User: My target is a bacterial PilZ domain-containing protein: MATLELINLHCHRKRDLTGKDEPRIKVDGVVVWNGVMNKGDDLSLRPTSVEFEGDCQVILDEMHNQNPKQIGAAVTIRESGNPASLHFKTSGAWYEMTFEVAVSPPATTSARRSI

The starting binder is a nanobody: QVQLQESGGGLVMTGGSLRLSCAVSGRTSIVKSAAWFRQAPGKEREFVSGMRLSDGNTYSADSVKDRFTISRDKTKNTVYLQMNSLKPEDTAVYYCAAAAVPITVGWGYEDLYAYWGQGTQVTVSS

Folding the sequences together gives this model.
């Protein structure tokens, strides 16, 4: 069992020529973060975290005319051996995401949270 | 792995009220936002009202914002939709949906919501 903790998203180059981008981060097909960004923005992704076993797939989409468009290739995150950051890049758009991976033994008892 | 189950639908007269419930079970800690959607016969499913669970902030569609209120009971892991002053155009199947993201923009984008209930019918008669 591992935890993927998302830290920061930086927009090097936005996809839309006018207006702001609406990026989304998906992990194994589930949207875990979305926001609104311009070129040069840094947005904190904390406290976004996702539990996974073995590996997970991370995708960045940008909303275009209400349709999601994937920016670059899906990136596999593993329990170890990951790069320091992920790059989601095309000729027209470029985002950089920082993260941490923590590998946990069986959890100790803690207070339960509800919705 | 989150399960949602709606209840509380039924037949009600114009001007009446109903409260819908959405019981949330499974890995409830991953649910960061909850919302209600509805689909009338022959129409596309539309956003009704939503809540960001971290701070309780809510957002409702203009057509219902003065009449419908989303709320929650943390001890029961349940989300509610209080529907007042009901009209025939409110007749629809109402769906509970949950997202793993604390939504700030795009409440009506259905693909933000990874988990959906099966729906409960609300019928408002004249």
């Amino acid at each position: 069992m591992a935890t993927l903790e998302l830290i920061n998203l930086h927009c090097h180059r936005k996809r839309d020529l006018t207006g702001k981008d609406e990026p989304r981060i998906k992990v194994d097909g589930v949207v875990v973060w979305n926001g609104v960004m311009n070129k040069g923005d840094d947005l904190s992704l904390r406290p976004t975290s996702v539990e996974f076993e073995g590996d997970c797939q991370v995708i960045l989409d940008e909303m275009h005319n209400q349709n999601p468009k994937q920016i670059g290739a899906a990136v596999t995150i593993r329990e170890s051996g990951n790069p320091a950051s992920l790059h989601f890049k095309t000729s027209g758009a470029w985002y950089e995401m920082t993260f941490e991976v923590a590998v946990s033994p069986p959890a100790t008892t803690s207070a339960r949270r509800s919705i | 792995q989150v399960q949602l189950q709606e209840s509380g639908g039924g037949l009600v007269m114009t001007g009446g009220s109903l409260r819908l419930s959405c019981a949330v079970s499974g890995r409830t800690s991953i649910v960061k936002s909850a919302a209600w959607f509805r689909q009338a016969p022959g129409k596309e499913r539309e956003f009704v009202s939503g809540m960001r669970l971290s701070d309780g902030n809510t957002y409702s569609a203009d057509s219902v914002k003065d009449r419908f209120t989303i709320s929650r009971d943390k001890t029961k892991n349940t989300v509610y939709l209080q529907m007042n002053s009901l009209k025939p155009e409110d007749t629809a199947v109402y769906y509970c949906a949950a997202a793993a993201v604390p939504i700030t923009v795009g409440w009506g984008y259905e693909d933000l919501y990874a988990y959906w209930g099966q729906g409960t019918q609300v019928t408002v008669s004249s």

Where is the site?

Reply: It spans the target's strand residues Val30 to Asn34, along with Arg24, Glu51, Met63 and Pro68, and loop residues Glu22, Gly35, Val36, Gln66 and Arg113 to Ile115. Numbering is sequential along each chain and follows no antibody scheme. Every structure here is modeled, and every verdict on binding is a prediction from that model, with nothing measured. The starting nanobody has no reliable placement on the target.

User: What does alanine 100 to valine do in CDR3?

Reply: It is disfavored by the calculation. Neither version docks convincingly, so contacts cannot explain why. The start remains the parent sequence, on which the next edit is made.

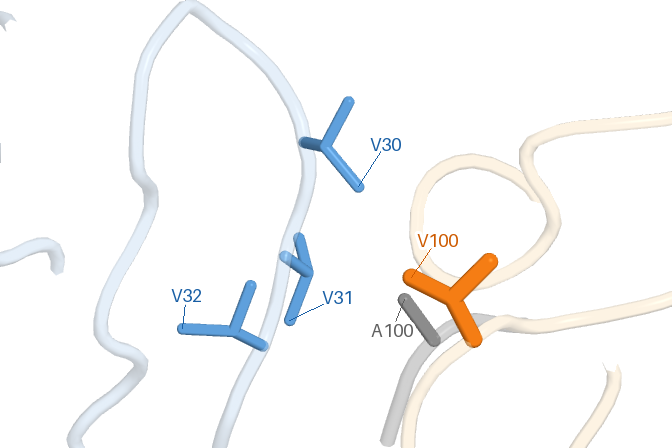
Alanine 100 to valine, with the old side chain gray, the new one orange and target Val30, Val31 and Val32 blue. Throughout, dashed lines are the polar contacts of just the one model drawn; only those that persist from model to model count as bonds in the text.

User: And threonine 104 to glutamine, also in CDR3?

Reply: This design is far superior by the score and becomes the parent sequence. A confident pose appears, with Gln104 resting against target Asn34 and hydrogen bonding to it through the binder's backbone. The longer, unbranched side chain may help the loop settle along the target strand.

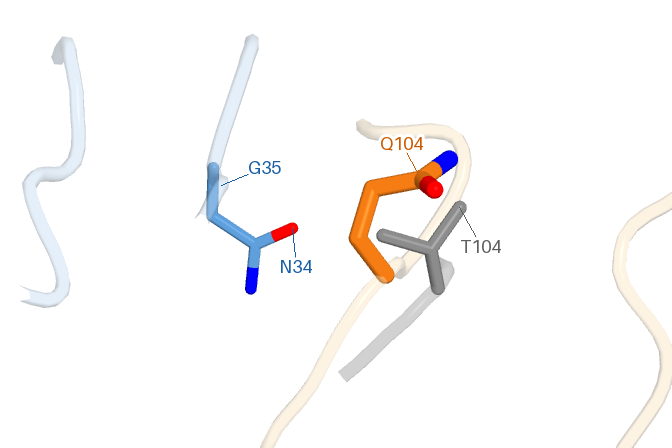
Threonine 104 to glutamine, with target Asn34 and Gly35.

User: What about alanine 100 to phenylalanine?

Reply: It is predicted to impair binding greatly. Ala100 only grazes target Val30, Val31 and Val32, and with the ring there is no reliable pose. Since valine also loses ground, there is probably little room here.

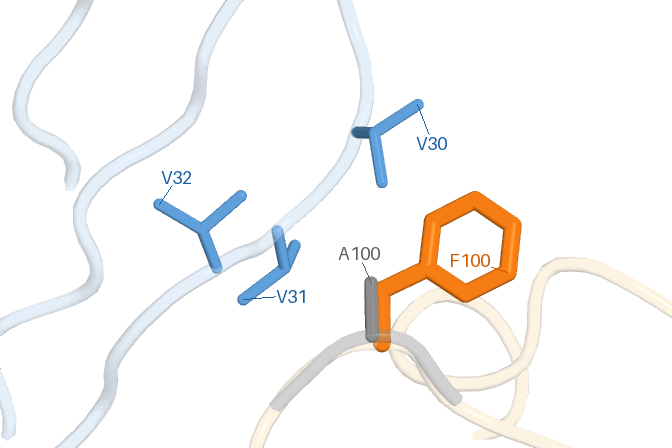
Alanine 100 to phenylalanine, with target Val30 to Val32.

User: How does valine 105 to isoleucine fare in CDR3?

Reply: The calculation strongly disfavors it. Ile105 keeps the packing on target Glu22 and the backbone hydrogen bond to Asn34, but loses Val36. Binder Gln104 also loses its hold on Asn34, although binder Ala114 gains contact with target Val30. The extra carbon may nudge the loop out of place.

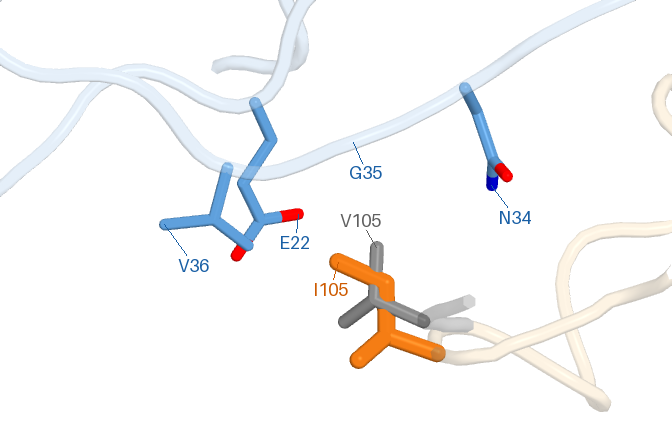
Valine 105 to isoleucine, with target Glu22 and Asn34 to Val36.

User: Further along CDR3, what about tyrosine 109 to phenylalanine?

Reply: That design is inferior by the score. Both rings lie against target Met63 and Gln66, so the contacts leave the drop unexplained. The hydroxyl may suit these partly polar surroundings.

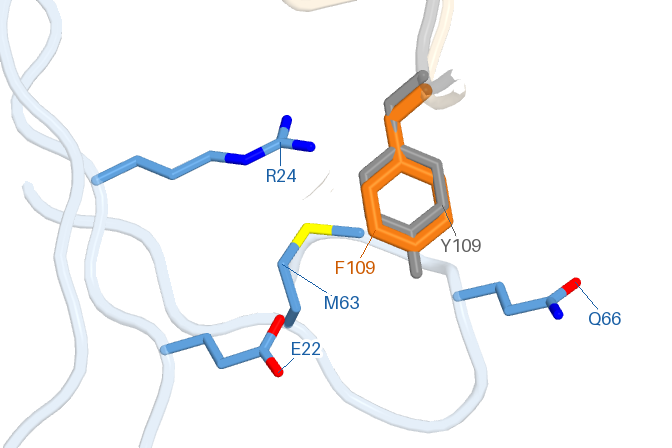
Tyrosine 109 to phenylalanine, with target Glu22, Arg24, Met63 and Gln66.

User: What happens with valine 101 to aspartate?

Reply: This CDR3 edit is predicted to impair binding severely. Val101 sits against target Val31, Val32, Trp33 and Asn34, whereas the aspartate design cannot be placed confidently. Burying a charge on that largely nonpolar stretch is likely costly.

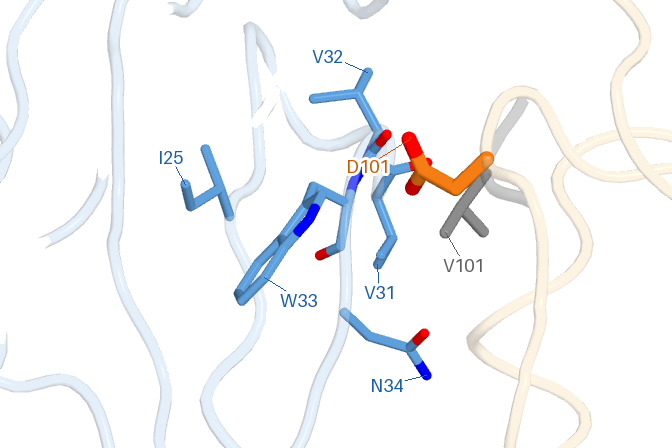
Valine 101 to aspartate, laid onto the parent sequence's pose, with target Ile25 and Val31 to Asn34.

User: And its neighbor, proline 102 to isoleucine?

Reply: It is disfavored by the calculation. Proline brushes target Val32 and Asn34, and isoleucine brushes only Asn34. With such light contact, proline's value may lie in restraining the loop.

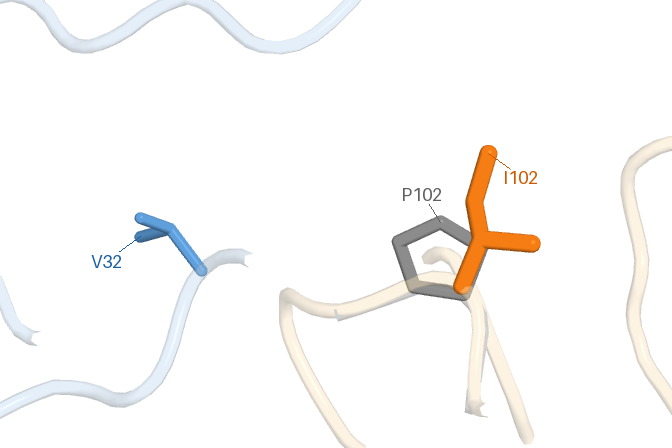
Proline 102 to isoleucine, with target Val32.

User: In CDR1, what does glycine 26 to proline do?

Reply: The result is inferior by the score. Neither residue makes lasting contact with the target, so the interface offers no explanation. Proline might forbid a backbone shape that glycine allows.

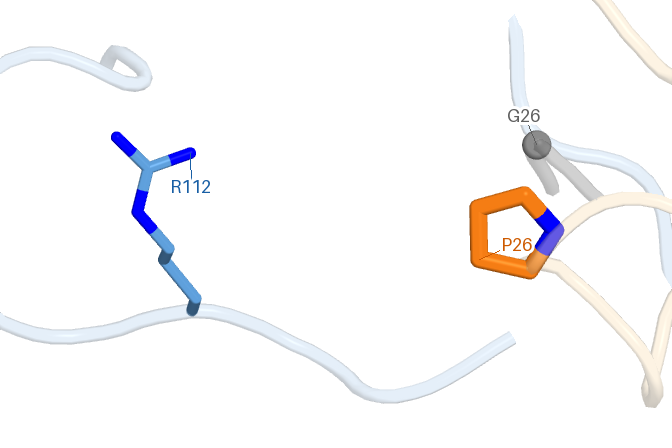
Glycine 26 to proline, with target Arg112.

User: What about tyrosine 109 to aspartate?

Reply: It is heavily disfavored by the calculation. The ring that covers target Met63 and Gln66 is gone, and no dependable pose remains. A short, charged side chain is probably a poor partner for methionine.

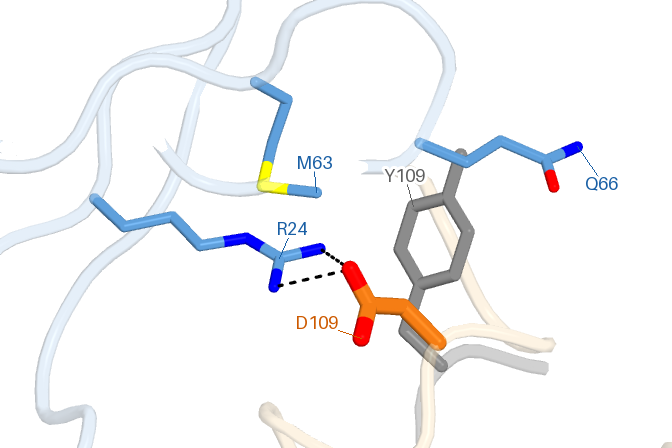
Tyrosine 109 to aspartate, with target Arg24, Met63 and Gln66.

User: How about aspartate 111 to tyrosine in CDR3?

Reply: By the score, this design is far inferior. Asp111 forms a salt bridge with target Arg24, while the tyrosine design has no trustworthy placement. Losing the charge pair is the likely cause, though added bulk could contribute.

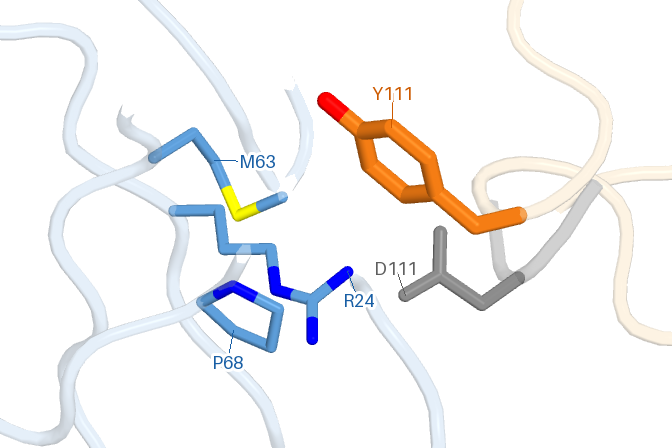
Aspartate 111 to tyrosine, with target Arg24, Met63 and Pro68.

User: What does threonine 28 to leucine do in CDR1?

Reply: It is predicted to improve binding and joins Gln104 in the parent sequence. Threonine hydrogen bonds to the backbone of target Arg113. Leucine instead makes a backbone hydrogen bond to Arg112 and nestles against Ser114 and Ile115, so nonpolar contact with the target's tail may help.

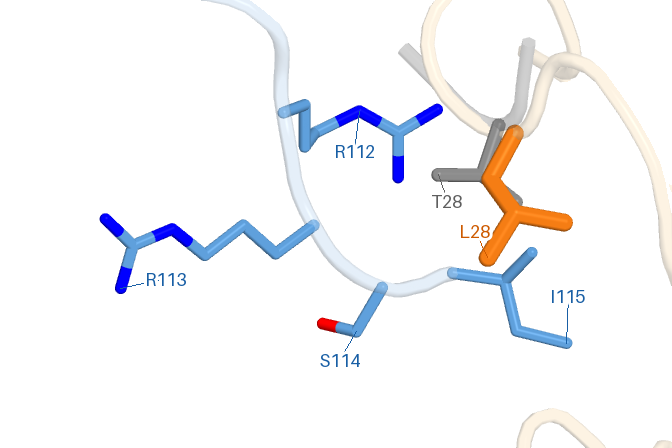
Threonine 28 to leucine, with target Arg112 to Ile115.

User: And valine 101 to alanine?

Reply: The calculation favors it, and Ala101 is carried forward. Both residues meet target Val31, Val32 and Trp33, so the contacts alone do not explain the gain. A smaller side chain may fit the strand more easily while staying nonpolar, unlike aspartate.

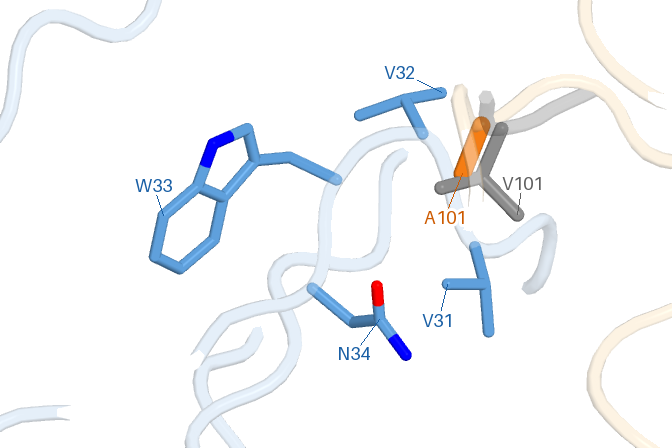
Valine 101 to alanine, with target Val31 to Asn34.

User: What about glutamine 104 to serine?

Reply: This edit is predicted to impair binding. Glutamine lies against target Asn34 and Gly35, with a backbone hydrogen bond to Asn34, while serine merely skims Asn34. Binder Val105 also trades target Glu22 for Gly35. As threonine is inferior too, glutamine's reach seems to matter.

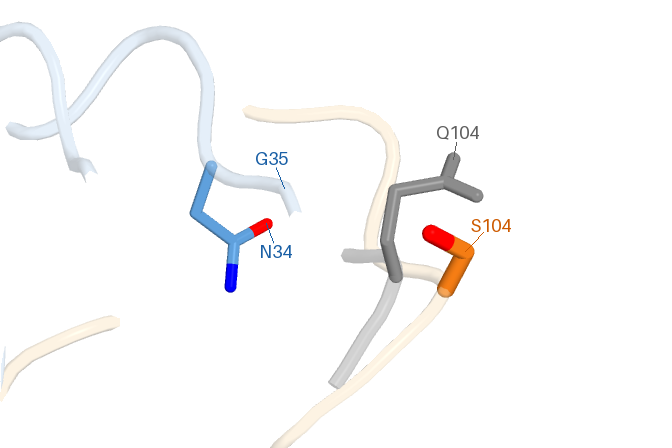
Glutamine 104 to serine, with target Asn34 and Gly35.

User: How does tyrosine 109 to arginine fare?

Reply: It is far inferior by the score. Arginine gains a salt bridge with target Glu22 and keeps Met63, but loses Gln66. The new charge pair apparently cannot make up for a flat, rigid ring.

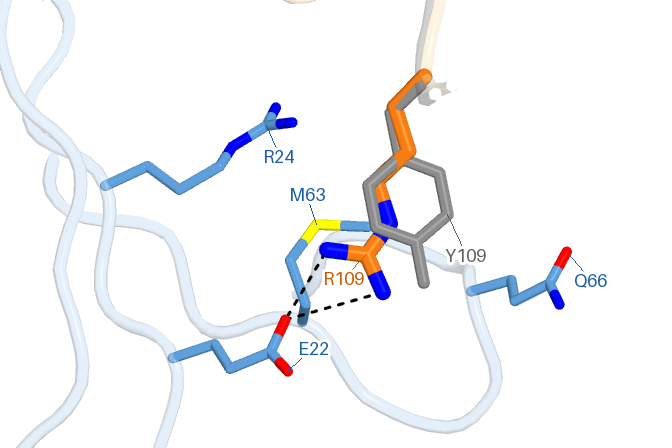
Tyrosine 109 to arginine, with target Glu22, Arg24, Met63 and Gln66.

User: In CDR1, what about serine 29 to aspartate?

Reply: Predicted binding is essentially unchanged, and the parent sequence stays. Serine leans on target Arg113, whereas aspartate just grazes Ala111. Target Ile115 gains contact with binder Leu53 and loses it with binder Asn77, changes that may offset each other.

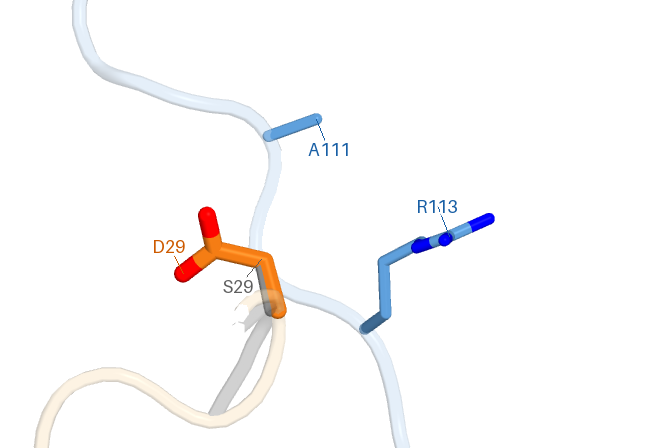
Serine 29 to aspartate, with target Ala111 and Arg113.

User: And serine 29 to proline?

Reply: The two designs are comparable by the score, so serine is retained. Proline gives up target Arg113 and finds no steady partner, which again suggests that this contact is dispensable.

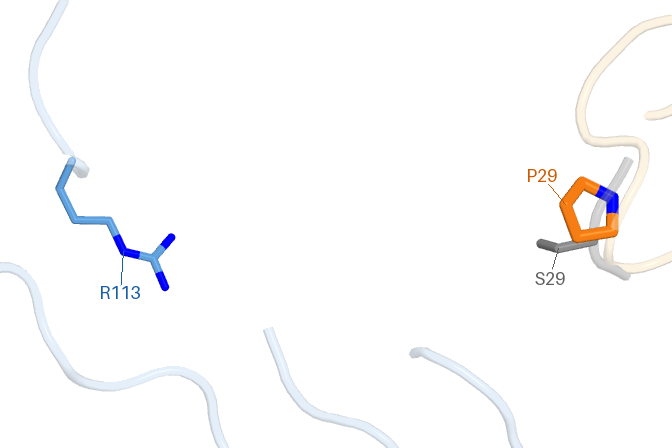
Serine 29 to proline, with target Arg113.

User: What does the reversal, leucine 28 to threonine, do now?

Reply: The calculation is about neutral on it, and leucine stays. Packing against target Arg113 and Ile115 gives way to a hydrogen bond to the Arg113 backbone, while binder Val31 and Leu53 pick up Ile115. They may compensate, and leucine's earlier advantage is not evident with Ala101 present.

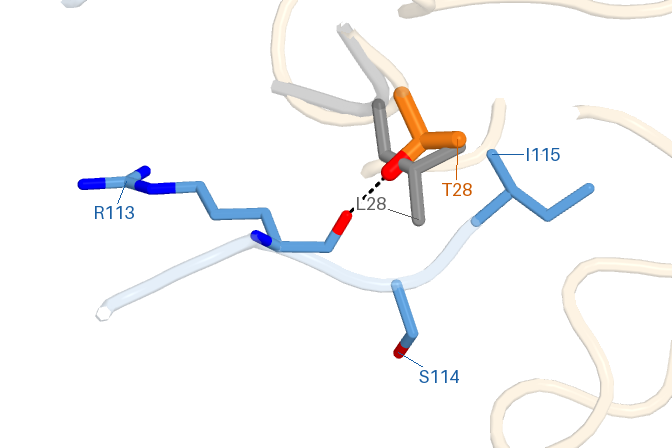
Leucine 28 to threonine, with target Arg113 to Ile115.

User: Which design is best overall?

Reply: It combines threonine 104 to glutamine, threonine 28 to leucine and valine 101 to alanine. It is far superior to the start by the score, and its predicted interface is confident.

Its sequence is: QVQLQESGGGLVMTGGSLRLSCAVSGRLSIVKSAAWFRQAPGKEREFVSGMRLSDGNTYSADSVKDRFTISRDKTKNTVYLQMNSLKPEDTAVYYCAAAAAPIQVGWGYEDLYAYWGQGTQVTVSS

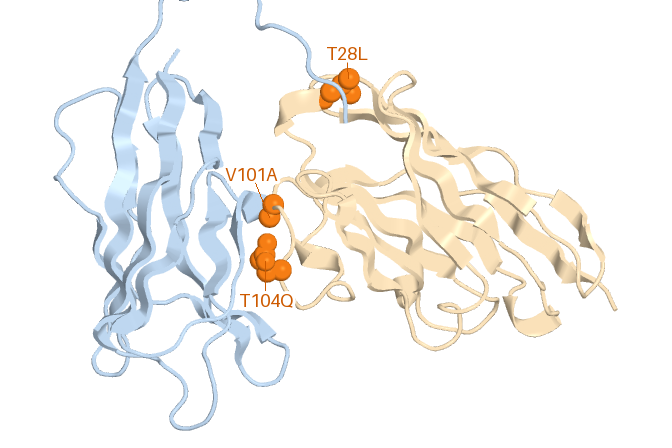
The whole complex, with the target pale blue, the binder pale orange and the side chains that differ from the start as orange spheres.

User: What does this target want from a binder?

Reply: The predictions favor a CDR3 fitted closely to the target's Val31 to Val36 stretch. On the binder, that means small alanines at 100 and 101, proline at 102, and Gln104 and Val105 hydrogen bonding through their backbones to target Asn34. They also favor tyrosine at 109 against target Met63 and Gln66, and aspartate at 111 paired with target Arg24, which binder Leu112 also contacts.

The target's tail appears more forgiving: binder position 28 accepts leucine or threonine in the best design, and 29 accepts serine, aspartate or proline. In the model, framework Val24, Arg72 and Asn77 hold target Ile115, and binder Arg27 pairs with target Glu51, though no edit tests these positions.

The predictions argue against extra bulk at binder positions 100 and 105, a negative charge at 101, short side chains at 104, either charge at 109, losing the acid at 111, and proline at 26.